# An antibody against the RimO TRAM domain, swap by swap

The starting design was an antibody Fv that sat across the strands and an acidic loop of its target, the TRAM domain of ribosomal protein uS12 methylthiotransferase RimO from Kineococcus radiotolerans. All structures and binding outcomes here were predicted by computer, not measured.

Target sequence: EERLGEVVEVLVESVVDEDGDPHVVGRAAHQGPDVDGETELDLPAGFVVHVGDLVTARVTGVAGADLLAEPLV

Starting design: VH: EVQLVESGGGLVKPGGSLRLSCAASGYSIIFYNIHWVRQAPGKGLEWIGYITASKGETHYNEKFKTRFTISVDKAKNSAYLQMNSLRAEDTAVYYCTRSRPHSPLLKYWGQGTLVTVSS VL: DIQMTQSPSSLSASVGDRVTITCRASEDISSYLAWYQQKPGKVPKLLIYDASNLRTGVPSRFSGTGSGTDYTLTISSLQPEDVATYFCQQTYDSSVTFGQGTKLEIK

Structure prediction before any mutation:
Amino acid sequence: EERLGEVVEVLVESVVDEDGDPHVVGRAAHQGPDVDGETELDLPAGFVVHVGDLVTARVTGVAGADLLAEPLV
Amino acid sequence: EVQLVESGGGLVKPGGSLRLSCAASGYSIIFYNIHWVRQAPGKGLEWIGYITASKGETHYNEKFKTRFTISVDKAKNSAYLQMNSLRAEDTAVYYCTRSRPHSPLLKYWGQGTLVTVSS
Amino acid sequence: DIQMTQSPSSLSASVGDRVTITCRASEDISSYLAWYQQKPGKVPKLLIYDASNLRTGVPSRFSGTGSGTDYTLTISSLQPEDVATYFCQQTYDSSVTFGQGTKLEIK
Repeated sequence: EERLGEVVEVLVESVVDEDGDPHVVGRAAHQGPDVDGETELDLPAGFVVHVGDLVTARVTGVAGADLLAEPLV
Repeated sequence: EVQLVESGGGLVKPGGSLRLSCAASGYSIIFYNIHWVRQAPGKGLEWIGYITASKGETHYNEKFKTRFTISVDKAKNSAYLQMNSLRAEDTAVYYCTRSRPHSPLLKYWGQGTLVTVSS
Repeated sequence: DIQMTQSPSSLSASVGDRVTITCRASEDISSYLAWYQQKPGKVPKLLIYDASNLRTGVPSRFSGTGSGTDYTLTISSLQPEDVATYFCQQTYDSSVTFGQGTKLEIK
């Protein structure tokens, strides 16, 4: 899918800390319940999120149906 | 499980070239920075540079910038280190390791591959 | 680039001793400092991140302190398996800078 650079809204579904690397995973609006893809947020220092937050982010990576995105300010 | 495996090391004459490979498994490299770090026998760790695999963008230690090139092959889930104009002082174990794009915390390392530059 | 200077370059200590290794950054790195252990013939292993947080599975005898430019790794009671070279690394920016290493031996 041609989603690099796209701005998406990510609903945060899990937040797990892995020894200094938080893994924040959610679903973009285009990744509905019938899609097996997830979006991981790559958080800059000091950017805090919680499960249930809606984060506006820019897609920076794609692996199959899965996305990597960076939050917009 | 996350693994990084280096290969391609060996004996090469001064002035020669060698390409090292870093094969990743258990994750997709496109979400990470892939770093190369070397260690000469009995010496410390020396960072060479990284590639942001999703973007193909590289950042180098200035010491190596003119002779070493880092690249990625997304289809093979692999990164490479092309080394040119090799010198005796390039003899070292070469490691690949990964970090998140915003922090160079290096939690997963390959086993290393030995490069020997000798006549 | 941010330079990292470790001291001492090497040291010998007895089992049970308290061991302290220091690392100084050339500029304020806001506690974005990691410590690595490399046992002979092995790959580096992350011990501590963000100056004071132990990686899961690291023995509690290891600790880190510091802020600003000055950081310390402490082993509260040295064990034989702690023979290694220890490296600090700033994690403040994306360019990786290691200290030169501290070789720790048992007397």

Residues are numbered sequentially along each chain. The heavy-chain CDR-H3 loop lay in the middle of the site, reaching target E18, D21, E40, D42 and E70. On one side, CDR-H1 and CDR-H2 rested on a less polar patch formed by target T60, V62, A63 and L68. On the other, light-chain Y49, R55 and T56 met the target's loop at D19 and G20. Each round modified the best design so far, called the incumbent.

## CDR-H3 and the light-chain edge

Round 1 tried heavy-chain R100K. The arginine had leaned on target D21 and H23 and formed a salt bridge with E40. My read of the prediction: probably a gain in affinity, and the variant became the incumbent. Lysine kept those contacts, while heavy-chain S103 gained a hydrogen bond to the backbone of target G20. The slimmer cation may have let the loop settle more comfortably.

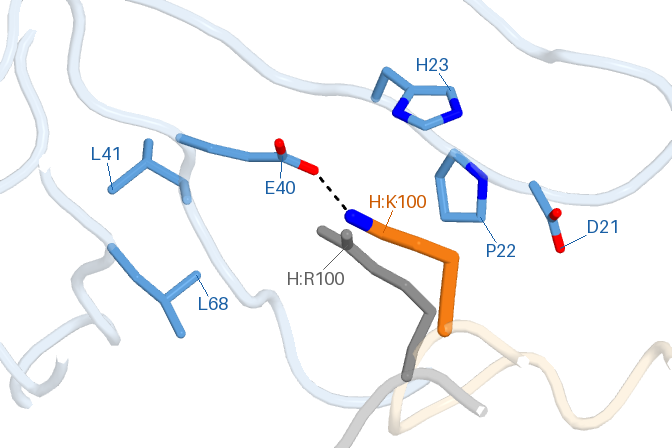
Heavy-chain R100K, with the old side chain in gray, the new in orange, and target residues including D21, H23 and E40 in blue. Each close-up shows one of several predicted models, with close polar atoms joined by dashes; the discussion ignores those that don't recur across predictions.

Round 2 made light-chain Y49N, replacing a framework tyrosine that lay against target D19 and G20. Per the model, this probably lowered affinity sharply, so tyrosine stayed. The variant could not be placed reliably on the target. Glycine leaves its backbone accessible to a flat ring, and asparagine may have been too small to cover it.

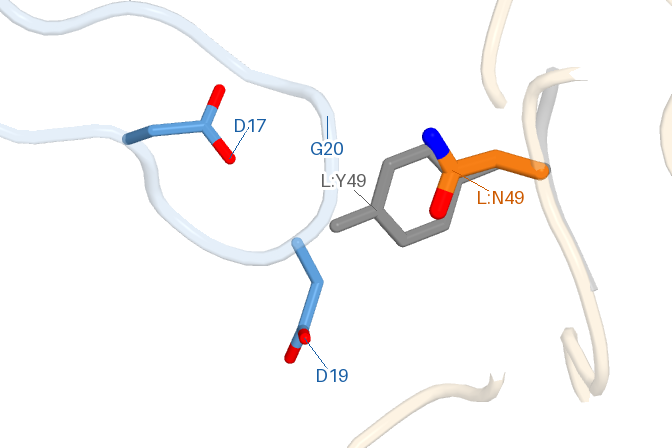
Light-chain Y49N, laid onto the earlier design's pose beside target D17, D19 and G20.

Round 3 combined heavy-chain S28R with light-chain Y49R and R55Y. The serine had grazed target A63, the tyrosine had covered D19 and G20, and the arginine had rested on D19. Predicted engagement of the target waned severely, and all were discarded. No dependable binding orientation emerged. Losing the ring at light-chain 49 was a plausible cause, though the other swaps could have contributed.

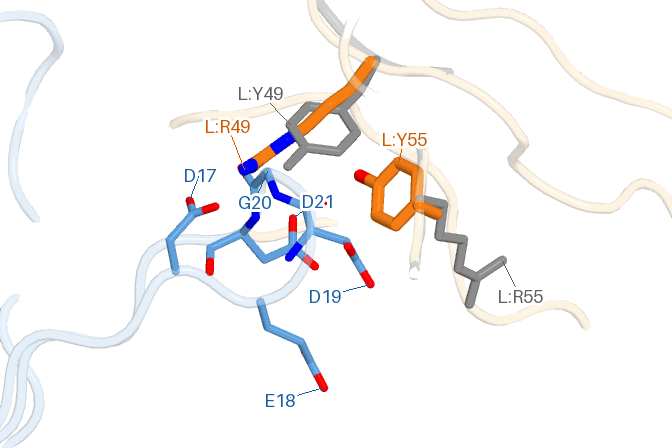
Light-chain Y49R and R55Y, overlaid on the earlier design's pose near target D17 through D21.

Round 4 paired heavy-chain K100R with S103T. The lysine had contacted target D21, H23 and E40, and the serine had bonded to the G20 backbone. I read the prediction as a probable loss in affinity, and the incumbent stood. Arginine retained target D21 and the E40 bridge but let go of H23, while threonine only brushed G20. The reversal agreed with round 1, leaving threonine's own effect unknown.

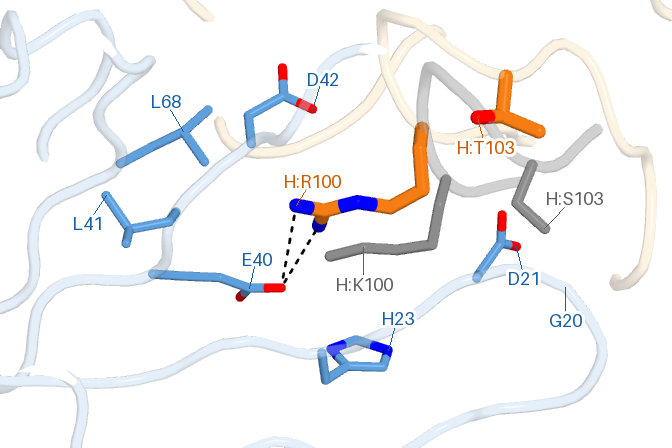
Heavy-chain K100R and S103T near target G20, D21, H23 and E40.

## The heavy-chain loops across the strands

Round 5 introduced heavy-chain F31V and H102I. The phenylalanine had pressed against target E40, L67 and L68; the histidine had hydrogen-bonded to D42 and touched L43 and P44. According to the model, the pair probably cut affinity greatly, and neither was kept. There was no trustworthy complex to inspect. Both swaps traded rings for branched aliphatic groups, possibly sacrificing broad contact surfaces.

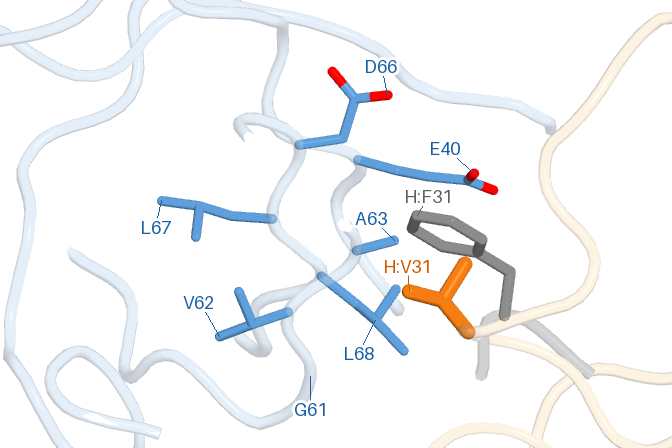
Heavy-chain F31V among target E40, A63, L67 and L68.

Round 6 tried heavy-chain S28N, P101R and H102Y. The serine had skimmed target A63, the proline had rested on D42, and the histidine had met D42, L43 and P44. Modelled engagement intensified, and all three swaps entered the incumbent. Asparagine sat against target A63, arginine formed salt bridges with D42 and E70, and tyrosine lay across D42, L43 and P44. Charge pairing and a broader ring were both plausible benefits, but this round could not separate them.

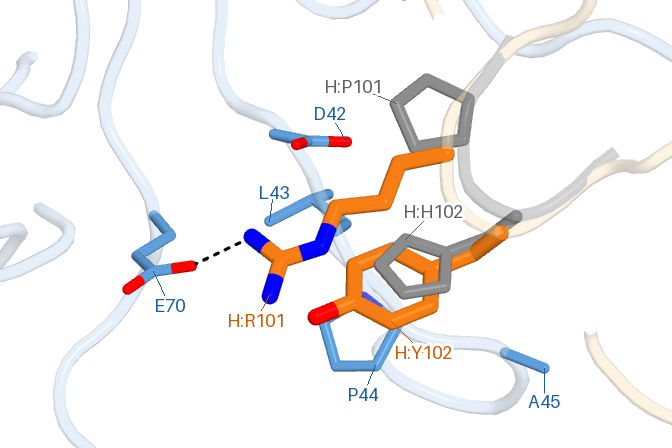
Heavy-chain H102Y and P101R beside target D42, L43, P44 and E70.

Round 7 made heavy-chain K100T, L105I and K107L. The first lysine had paired with target E40, the leucine had touched G20, and the second lysine had bridged to E18 and D21. My read on the computed result: probably a large loss in affinity, so the set was dropped. Threonine touched only target D21, and neither isoleucine nor the new leucine held a lasting contact. Stripping positive charges from beside these carboxylates was the likeliest explanation.

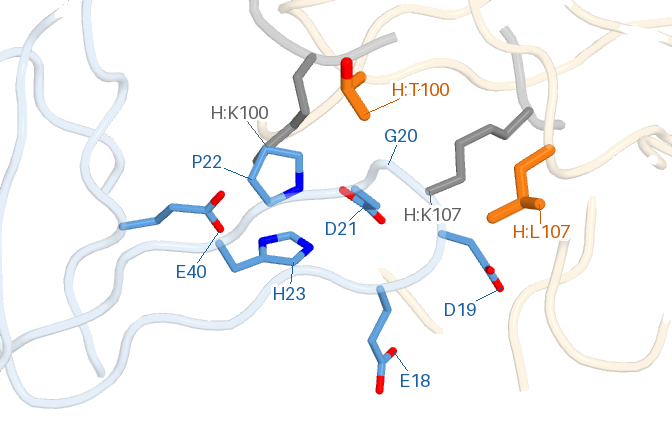
Heavy-chain K100T and K107L with target E18, D21, H23 and E40.

Round 8 tested heavy-chain S54M, where serine had lightly brushed target T60, G61 and L68. Per the model, affinity probably fell steeply, and serine remained. Methionine settled against target T60 and G61, but heavy-chain I30 lost target G61 and V62, and heavy-chain F31 lost target E40. The added bulk may have gained its contacts by displacing CDR-H1.

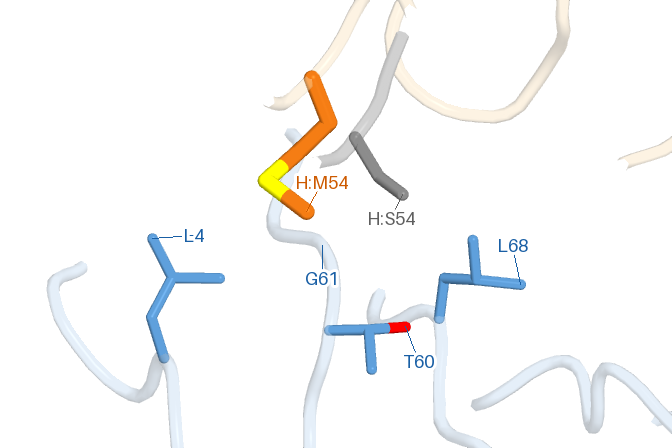
Heavy-chain S54M next to target T60, G61 and L68.

## Around the target's acidic loop

Round 9 combined heavy-chain S103R and P104L. The serine had hydrogen-bonded to the backbone of target G20, while the proline had no consistent partner on the target. Predicted engagement strengthened, and both swaps were carried forward. Arginine preserved the bond and also reached target P22; leucine found no regular contact. Extra positive charge near an acidic loop could have helped, as could freeing the backbone from proline.

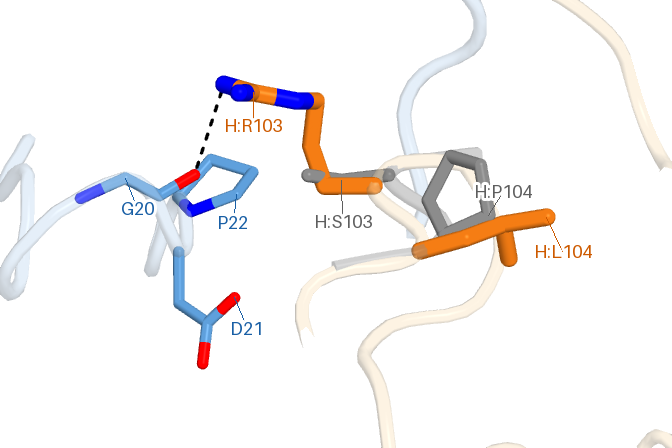
Heavy-chain S103R and P104L near target G20, D21 and P22.

Round 10 made light-chain Y49H, changing the ring that covered target D19 and G20. I took the prediction as a probable loss in affinity, and tyrosine was retained. Histidine kept both contacts and added a hydrogen bond to the target G20 backbone, so the contacts alone did not explain the decline. Its milder penalty compared with asparagine suggested that a small ring partly substituted for a large one.

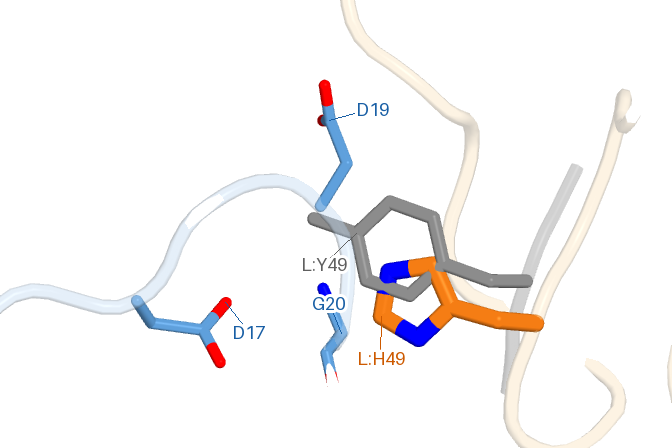
Light-chain Y49H beside target D17, D19 and G20.

## The rim and center of the heavy-chain face

Round 11 tried heavy-chain N28S, removing the asparagine that sat against target A63. Per the model, this probably did not alter affinity appreciably, and the incumbent kept asparagine. Serine only grazed target A63, suggesting that this contact had contributed little in round 6.

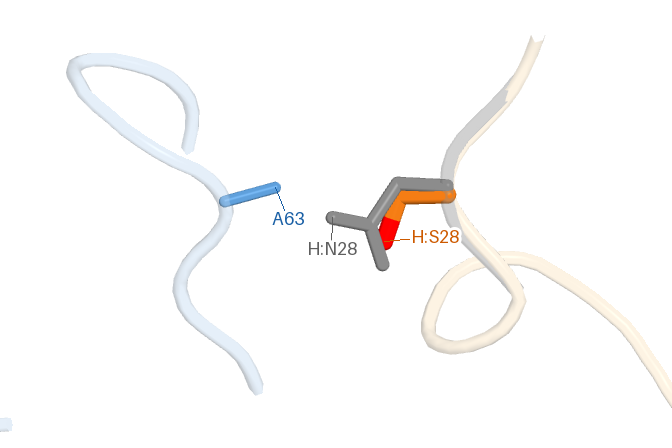
Heavy-chain N28S next to target A63.

Round 12 introduced heavy-chain K55L. In the incumbent, this lysine formed a salt bridge with target E70. Computed engagement intensified, and leucine was adopted. It rested on target T60, while heavy-chain R101 lost its bridge to target D42. Nonpolar contact with threonine may have been worth more than these ion pairs, which carry a cost in shedding water.

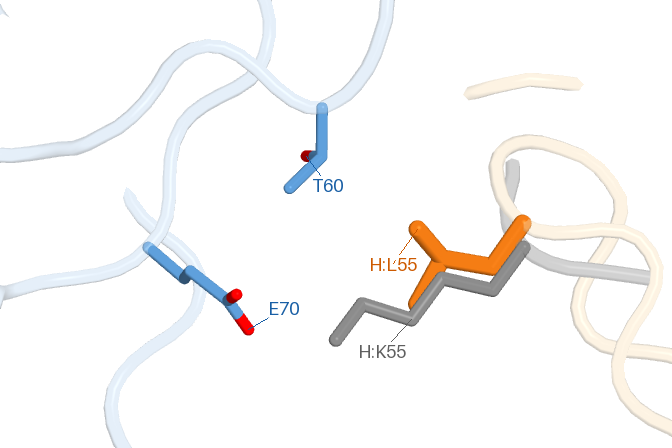
Heavy-chain K55L with target T60 and E70.

Round 13 combined heavy-chain I30Q, K100Y and L105K. The isoleucine had covered target G61, V62 and A63, the lysine had lain along D21 through H23 and bridged to E40, and the leucine had touched G20. My read of the prediction: probably a major loss in affinity, and none was kept. Glutamine and tyrosine made hydrogen bonds to the target's backbone, and the new lysine paired with target D21. These additions apparently could not offset the missing E40 bridge and reduced CDR-H1 packing, though no single swap could be blamed.

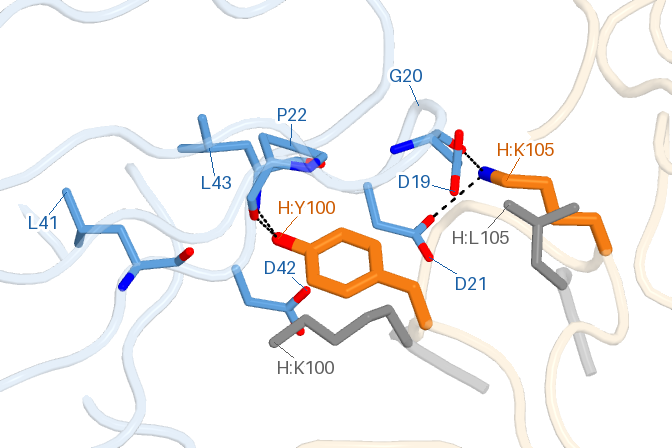
Heavy-chain K100Y and L105K near target D19, D21, P22, L41 and L43.

Round 14 made heavy-chain Y102H, where tyrosine had spanned target D42, L43 and P44. The model indicated that this probably lowered affinity greatly, so tyrosine stayed. Histidine touched the same residues, while heavy-chain K100 lost target P22 and heavy-chain R103 leaned onto target G20. Such modest shifts hardly explained the drop, but the result suggested that the larger ring had mattered in round 6.

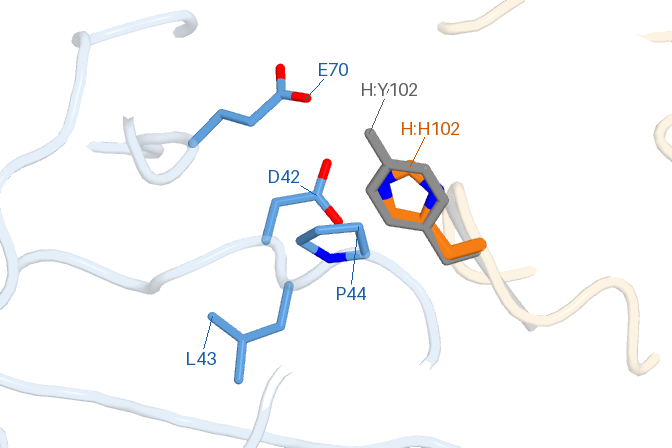
Heavy-chain Y102H beside target D42, L43, P44 and E70.

Round 15 tested heavy-chain I30R, replacing the isoleucine seated on target G61, V62 and A63. Predicted engagement waned drastically, and the incumbent held. Arginine made only glancing contact, and heavy-chain N28, F31 and L55 lost target A63, E40 and T60, respectively. A long, charged side chain probably suited this nonpolar patch poorly, even on an acidic target.

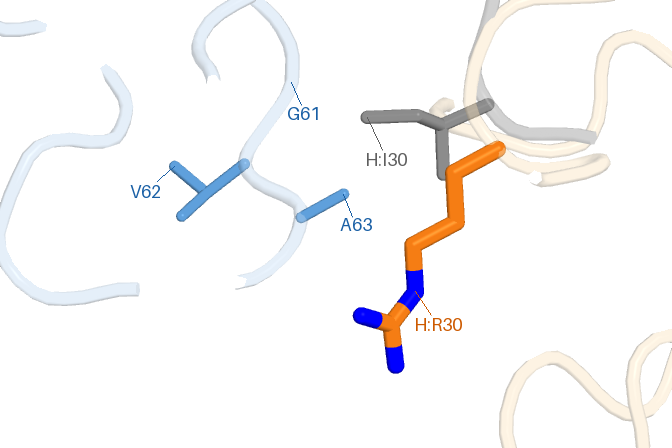
Heavy-chain I30R against target G61, V62 and A63.

## What the whole site asks of a binder

The best design was the incumbent from round 12, predicted to bind far better than the start. It carried heavy-chain S28N, K55L, R100K, P101R, H102Y, S103R and P104L, with the light chain unchanged.

Final design: VH: EVQLVESGGGLVKPGGSLRLSCAASGYNIIFYNIHWVRQAPGKGLEWIGYITASLGETHYNEKFKTRFTISVDKAKNSAYLQMNSLRAEDTAVYYCTRSKRYRLLLKYWGQGTLVTVSS VL: DIQMTQSPSSLSASVGDRVTITCRASEDISSYLAWYQQKPGKVPKLLIYDASNLRTGVPSRFSGTGSGTDYTLTISSLQPEDVATYFCQQTYDSSVTFGQGTKLEIK

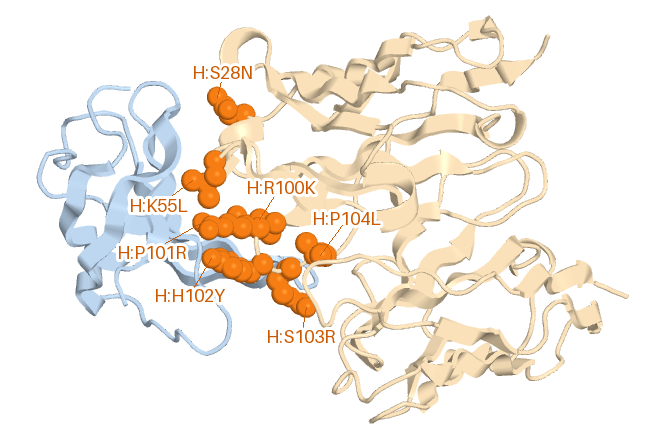
The final complex, with the target pale blue, the binder pale orange, and side chains that differ from the start as orange spheres.

The predictions favored a positively charged CDR-H3: heavy-chain K100 facing target E40, heavy-chain R101 near target D42 and E70, and heavy-chain K107 pairing with target E18 and D21. Heavy-chain R103 fitted this theme, although charge in this loop was only ever varied in combined swaps.

Around those charges, they favored tyrosine rings at heavy-chain 102, over target D42 through P44, and light-chain 49, over target D19 and G20. Along target T60 through A63, they preferred aliphatic heavy-chain I30 and L55 with a small residue at heavy-chain 54. Heavy-chain F31 seemed worth keeping, while heavy-chain 28 accepted serine or asparagine.

They argued against shrinking those rings, crowding heavy-chain 54, putting polar groups at heavy-chain 30, or removing the CDR-H3 lysines. Extra hydrogen bonds alone were a poor guide to predicted affinity.